# Reading a nanobody interface on a DUF4248 protein

The target was a DUF4248 domain-containing protein from a Bacteroidota bacterium, possibly a single domain of it, and the binder was a 126-residue nanobody.

Target sequence: MAKRVLLVSKNLSTLKNEYEVSEKVMRKWLLKVPHLQVDDRDTKDYTPKEVEMIYKHLGVPGKEFEEQ

Starting nanobody sequence: QVQLVESGGGLVQPGGSLRLSCAASGSISEYSITGWYRQAPGKQRELVAHITSAGMARYADSVKGRFTISRDNAKNTVYLQMNSLKPEDTAVYYCNERQYEPVRAPPPLELVDDSWGQGTQVTVSS

Here is the predicted structure of the unmutated complex.
């Protein structure tokens, strides 16, 4: 369980690794975040404010977010 | 530290229902996650369900379709409605709450609370 996380710019690869899910699952989850523009490719860097939106909605990453 | 009080456990027959409650003292941050975990004798504690302050819920595969987690932010209370209970659901159920807050220099969010309740026994037996 992470005791500290950073609200800094992150891309899809970083986010999926933090949540320990596949890229496909991470995109599915990101689409549920209200008002977030989701990149169909992994070229977008989500801004610190967008990362904040992600963490507020999906929760701060931890192993408990794993899904089958 | 936030204190958590679980209630609602008990003895029930297979196919029955129970509703667990987890009442939290104190303020809940926008970065909170509240979850129900369970531990059967001789097994490791496992996640059953969790819900974010924004209301996004996730479930273990073994309980999907039977259990529903919900949150009443006005009461700082999280509920676990358990339907179609099976003997395999027998365990001590624990509530956990994790909260993060911005530190003075905003890039870090720090874990400021990681609290557990005392547990409530759920027994499903004929």
């Amino acid at each position: 369980m992470a005791k500290r996380v950073l609200l800094v710019s992150k891309n899809l690869s970083t986010l999926k690794n933090e949540y320990e899910v596949s890229e496909k699952v991470m995109r599915k989850w990101l689409l549920k975040v209200p008002h977030l523009q989701v990149d169909d490719r992994d070229t977008k860097d989500y801004t610190p404010k967008e990362v904040e939106m992600i963490y507020k909605h999906l929760g701060v990453p931890g192993k408990e977010f794993e899904e089958q | 530290q936030v204190q958590l009080v679980e209630s609602g456990g008990g003895l029930v027959q297979p196919g029955g229902s129970l509703r667990l409650s987890c009442a939290a003292s104190g303020s809940i941050s926008e970065y909170s996650i509240t979850g129900w975990y369970r531990q059967a004798p001789g097994k490791q504690r496992e996640l059953v369900a969790h819900i974010t302050s924004a209301g996004m819920a996730r479930y273990a595969d073994s309980v999907k379709g039977r259990f529903t987690i919900s949150r009443d932010n006005a009461k700082n209370t999280v509920y676990l409605q358990m339907n179609s209970l099976k003997p395999e659901d027998t365990a001590v159920y624990y509530c956990n709450e994790r909260q993060y807050e911005p530190v003075r220099a905003p890039p870090p969010l720090e874990l400021v609370d990681d609290s557990w309740g005392q547990g409530t026994q759920v027994t499903v037996s004929s």

Numbering runs sequentially along each chain, without antibody conventions. All structures and binding effects described here were computed, and none was measured.

The site had two main parts. The nanobody's CDR1 and CDR2 loops met a target helix carrying E52, K56, H57 and L58, along with G59 and V60 just beyond it. CDR3 lay along the target's N-terminal strand, where binder P107, L109 and L111 made backbone hydrogen bonds to target L7, V5 and K3. Each design was built on and compared with the baseline, meaning the best sequence up to that point.

## The helix and its flanking contacts

The first design combined E to Y at position 30 in CDR1 with R to S at position 98 in CDR3, and it scored far below the baseline. Binder E30 had formed a salt bridge with target K56, and binder R98 another with target E64. Both charges were now gone, and the nanobody could not be placed with confidence. Lost charge pairing was a plausible cause, though either mutation might have dominated.

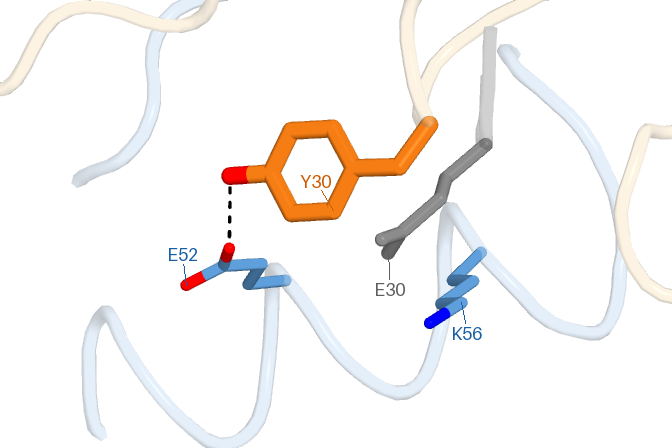
E to Y at binder position 30 near target E52 and K56, with the old side chain gray, the new one orange and target residues blue. Each close-up shows one of several predicted models, with close polar atoms joined by dashes; only those that persist from model to model count as bonds in the text.

In CDR2, T to N at position 52 with M to T at position 56 was predicted to impair binding severely. Binder T52 had hydrogen-bonded to the backbone of target H57, and both original residues had rested against target L58. No reliable pose emerged. Asparagine places its polar atoms farther out than threonine, and threonine lacks methionine's nonpolar reach, so either could have upset the fit.

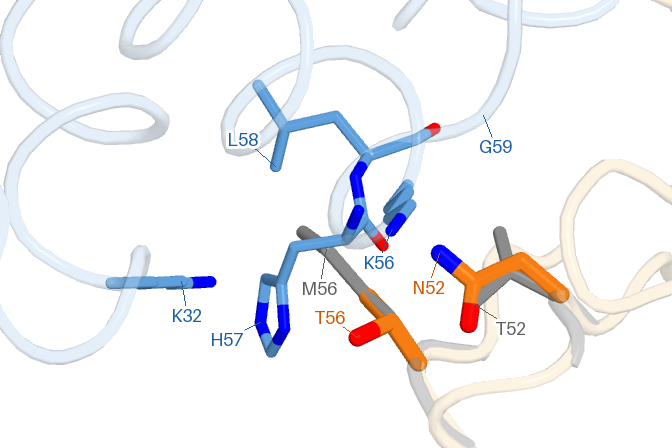
T to N at binder position 52 and M to T at position 56, laid onto the earlier pose near target H57, L58 and G59.

Y to F at position 31, together with R to N at position 58, scored about level with the baseline. Binder F31 gave up the tyrosine's hydrogen bond to target E52 but still lay against target E52, K56 and V60, and also reached Y55. Binder N58 traded the arginine's contact with target W29 for one with Q68. The ring at position 31 appeared to matter more than its hydroxyl. Neither mutation was kept.

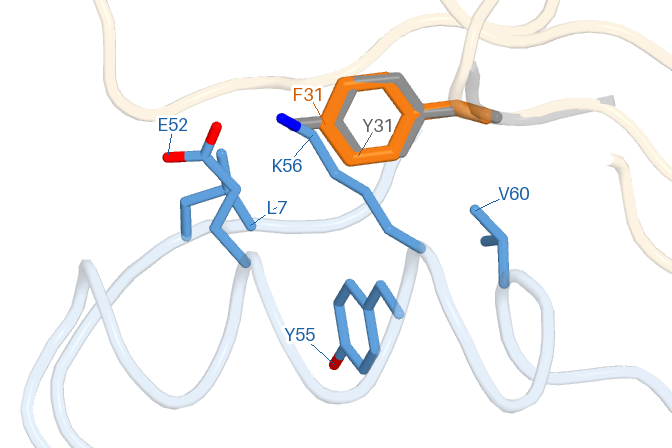
Y to F at binder position 31, shown with target E52, Y55, K56 and V60.

A to G at position 54 and P to G at position 107 likewise made little difference in silico. Binder G54 replaced side-chain contact with target H57 by a hydrogen bond from its own backbone. Binder G107 lost the backbone bond to target L7 and only grazed it. The gain and loss may have cancelled, and the baseline stood.

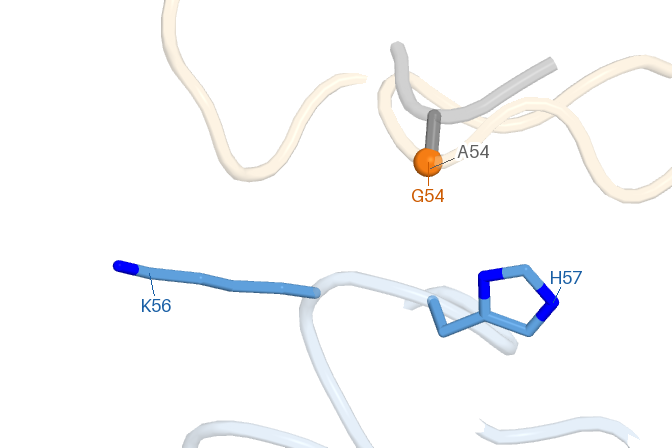
A to G at binder position 54, beside target K56 and H57.

With Y to T at position 31 and R to K at position 98, the design underperformed badly in silico and had no trustworthy pose. Threonine could hardly cover the surface that binder Y31 had spanned across target E52, K56 and V60. Lysine preserved the charge at position 98, but lacked the broad guanidinium group with which arginine had met target E64. Both replacements of binder R98 had now accompanied a lost pose, although neither was made alone.

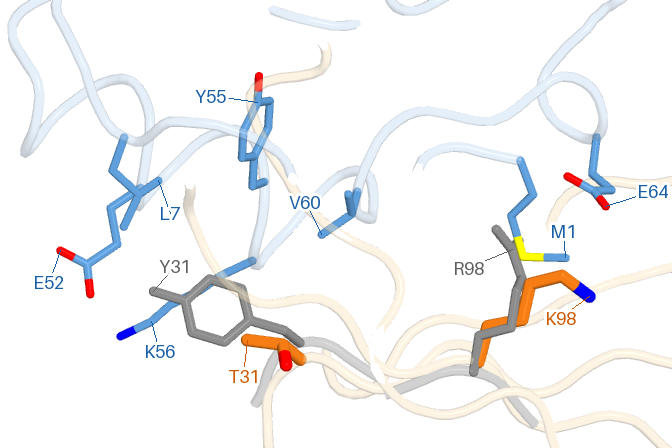
Y to T at binder position 31 and R to K at position 98, laid onto the earlier pose near target M1, E52, K56, V60 and E64.

## The CDR3 strand and the neighboring loops

Y to F at position 31 returned, this time with P to S at position 108, and the design scored far above the baseline. Binder F31 lay against target E52 and K56, while binder S108 kept the proline's contact with target R4. Nearby, binder P106 gained a contact with target L6, and binder E110 lost its packing against target R4. Because F31 had appeared in a neutral design, serine was the likelier contributor, perhaps by letting the backbone settle along the target strand. That remained an inference, since the earlier design had also changed position 58. Both mutations entered the baseline.

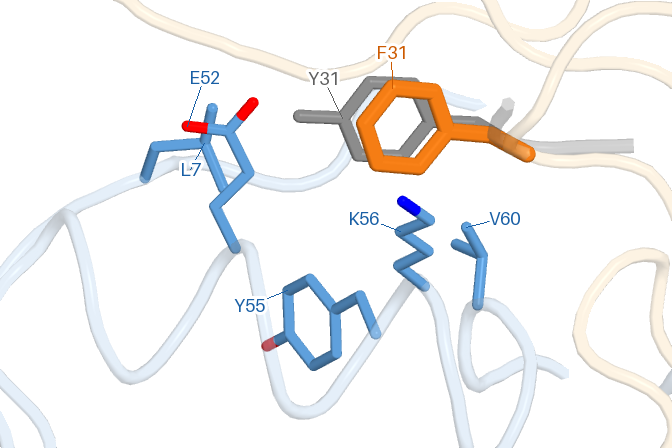
Y to F at binder position 31, shown with target L7, E52, Y55, K56 and V60.

S to V at position 108 plus L to F at position 109 was markedly inferior by the score. Binder V108 spread across target R4, V5 and L6, and binder P106 lost target L6. Binder F109 kept its backbone bond to target V5, but its side chain left that residue and reached target E52 and V60. The extra bulk may have displaced the loop even as it added contacts.

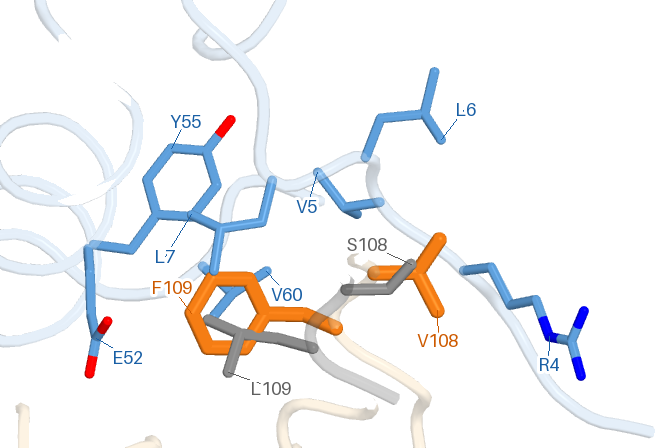
S to V at binder position 108 and L to F at position 109, with target R4, V5, L6, L7, E52, Y55 and V60.

R to K at position 58 with S to P at position 108 was predicted to impair binding sharply, and the pose became uncertain. Binder R58 had lain against target W29 and hydrogen-bonded to the backbone of target L58, while binder S108 had touched target R4. Restoring proline may have undone the earlier gain. Yet proline had supported a pose before, as had asparagine at position 58, so the contacts did not fully explain the result.

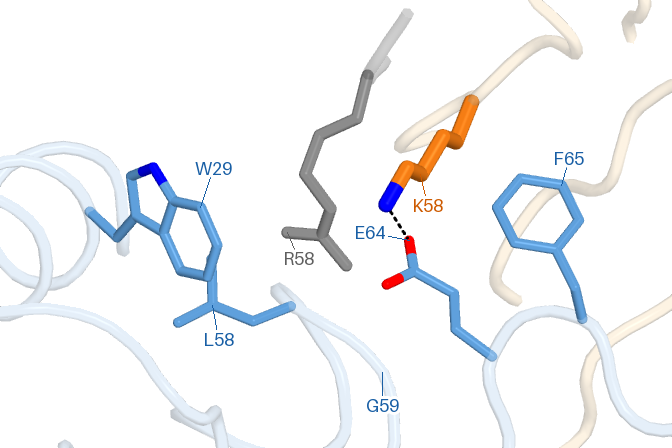
R to K at binder position 58, near target W29, L58 and F65.

The design carrying I to V at position 33 and S to I at position 108 scored below the baseline. Binder V33 preserved the contact with target G59. Binder I108, like valine before it, covered target R4, V5 and L6, while binder P106 lost target L6 and binder L109 lost its packing on target V5. The repetition suggested that a branched hydrophobic residue at 108 crowded its neighbors.

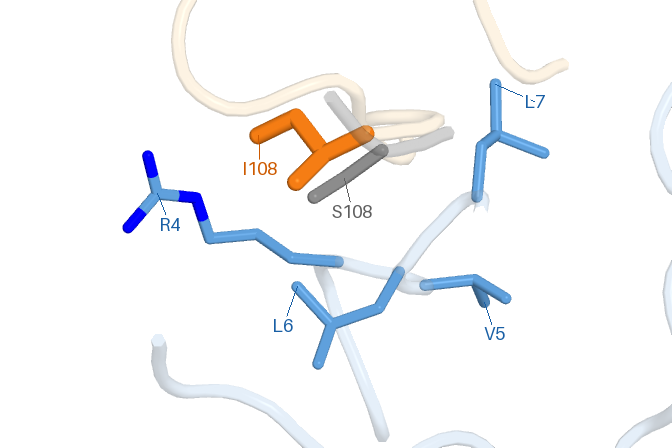
S to I at binder position 108, alongside target R4, V5, L6 and L7.

## CDR2 at the end of the helix

T to F at position 52 and P to E at position 107 underperformed in silico. Binder E107 retained the backbone bond to target L7. Binder F52 lay on target L58 and G59 but could not supply threonine's hydrogen bond to the backbone of target H57, and binder I33 lost target G59. Carbonyls at a helix end often need an outside donor, which made the missing hydroxyl a reasonable suspect.

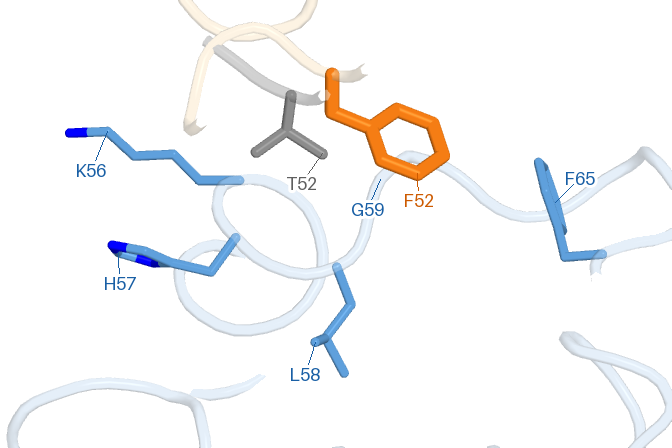
T to F at binder position 52, near target H57, L58 and G59.

Three mutations came together next: T to S at position 52, A to S at position 54 and Y to W at position 100. The design was predicted to improve binding. Binder S52 held the hydrogen bond to the backbone of target H57, and binder S54 added bonds to both the backbone and side chain of that histidine. In CDR3, binder W100 rested on target V60 as tyrosine had, and binder E110 regained packing on target R4. Small hydroxyl groups seemed well suited to the helix end, though no single mutation could be credited. All three were carried forward.

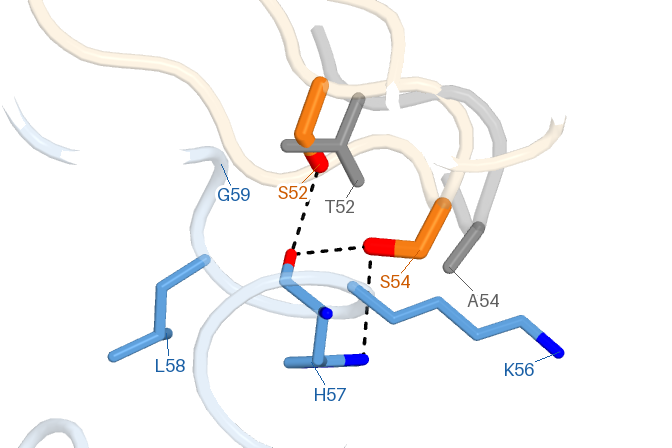
T to S at binder position 52 and A to S at position 54, with target K56, H57, L58 and G59.

S to F at position 52, paired with L to E at position 111, scored far below this baseline. Binder E111 kept both the backbone bond and the packing at target K3. Binder F52 again lay on target L58 and G59 without bonding to H57, and binder S54 also lost a hydrogen bond to that histidine. The ring probably disturbed the small polar network, although a cost from the glutamate could not be excluded.

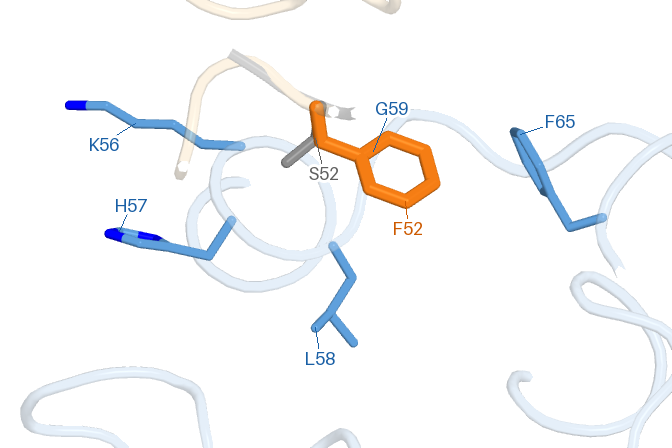
S to F at binder position 52, beside target H57, L58 and G59.

## Along the strand and around the rim

Y to F at position 59 with S to W at position 108 was inferior by the score. Binder Y59 had only brushed target F65, and phenylalanine made no lasting contact. Binder W108 touched target R4 and L6, while binder P106 lost target L6 and binder E110 lost its packing on target R4. Once more, a larger residue at 108 seemed to take contacts at its neighbors' expense.

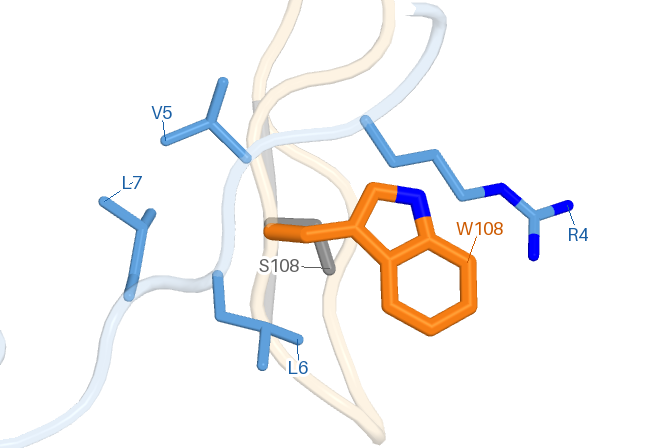
S to W at binder position 108, with target R4, V5, L6 and L7.

S to E at position 108 and L to P at position 109 were predicted to impair binding greatly, leaving no dependable pose. Binder L109 had paired its backbone with target V5 and set its side chain against target L7 and Y55. Proline has no backbone NH to donate and so probably broke the pairing. Any benefit of placing glutamate near target R4 could not be judged.

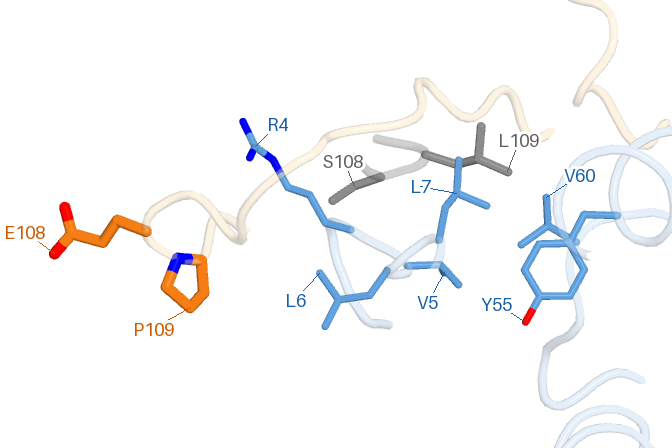
S to E at binder position 108 and L to P at position 109, laid onto the earlier pose by target R4, V5, L7 and Y55.

E to D at position 30 together with P to Y at position 107 outperformed the baseline in silico. Binder D30 maintained the salt bridge to target K56. Binder Y107 kept the backbone bond to target L7, added packing against target L7 and P48, and hydrogen-bonded to target E52. Binder S108 also gained a contact with target L6. The tyrosine thus linked the target's strand and helix, an attractive explanation, though its effect was not separated from the aspartate's. Both mutations joined the baseline.

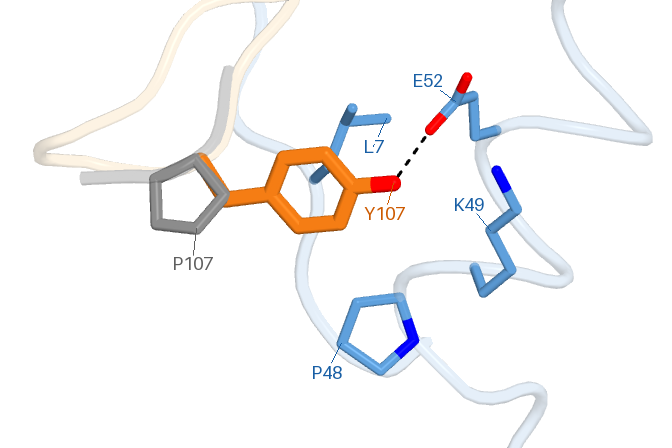
P to Y at binder position 107, among target L7, P48, K49 and E52.

A design with M to F at position 56, P to L at position 102 and D to S at position 113 was about equal by the score. Binder F56 touched target W29 and L58, just as methionine had. Binder L102 picked up a contact with target E52, while position 113 stayed clear of the target. None of the three was kept.

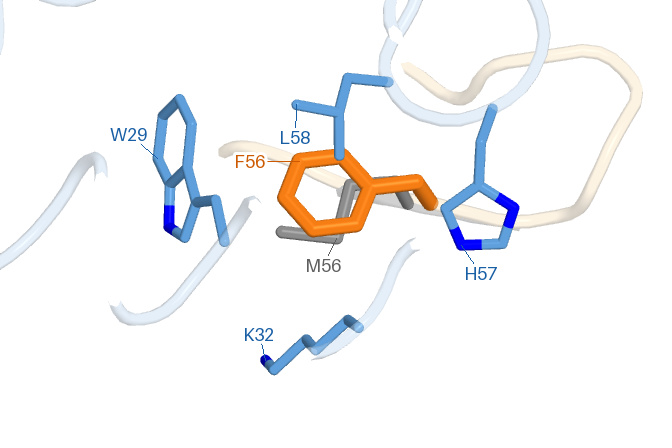
M to F at binder position 56, near target W29, K32, H57 and L58.

Pairing M to F at position 56 with A to N at position 105 left predicted binding essentially unchanged. Binder F56 again met target W29 and L58, and binder N105 only skimmed target R4, as alanine had. The W29 and L58 patch apparently accepted either large nonpolar side chain, and the baseline was retained.

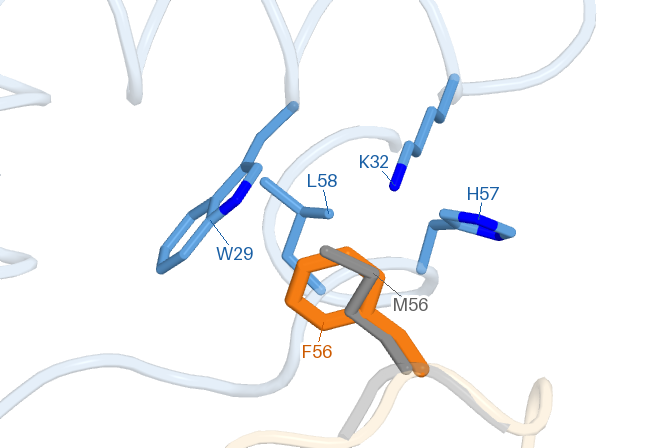
M to F at binder position 56, with target W29 and L58 among the residues drawn.

## What this target wants from a binder

The best design was the one that introduced D30 and Y107, and it also carried F31, S52, S54, W100 and S108. It scored far above the starting nanobody and had a confidently predicted interface.

Final nanobody sequence: QVQLVESGGGLVQPGGSLRLSCAASGSISDFSITGWYRQAPGKQRELVAHISSSGMARYADSVKGRFTISRDNAKNTVYLQMNSLKPEDTAVYYCNERQWEPVRAPYSLELVDDSWGQGTQVTVSS

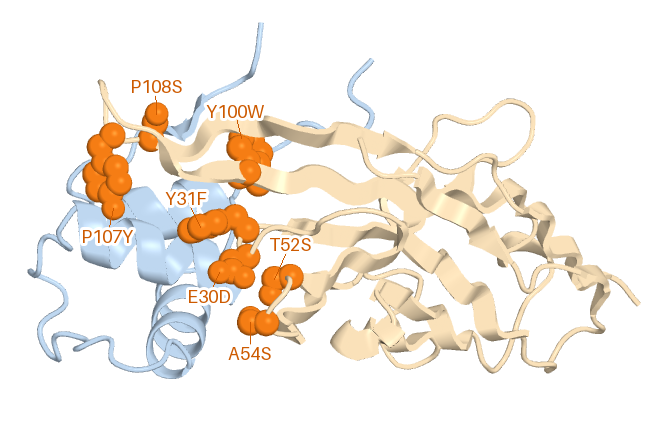
The final complex, with the target pale blue, the binder pale orange and side chains that differ from the start as orange spheres.

Since mutations always came in groups, each preference below is an inference. Along the target's strand, the predictions favored backbone pairing from binder positions 107, 109 and 111 to target L7, V5 and K3. They favored tyrosine at 107 reaching target P48 and E52, a small serine at 108, and leucine at 109 against target L7 and Y55. Binder E110, never varied, supplied a salt bridge to target R4.

Around the helix, they favored an acidic residue at binder position 30 facing target K56, an aromatic ring at 31, and small hydroxyl side chains at 52 and 54 bonding to target H57. Methionine or phenylalanine at binder position 56 suited target W29 and L58. The best design also kept binder R58 by target W29, R98 by target E64 and an aromatic residue at 100 on target V60.

The predictions argued against phenylalanine or asparagine at binder position 52, threonine at 31 or 56, bulky or branched residues at 108, proline or phenylalanine at 109, and replacing R98. Added contacts were most promising when they left the strand pairing, the neighboring residues' packing and the hydrogen bonds at the helix end intact.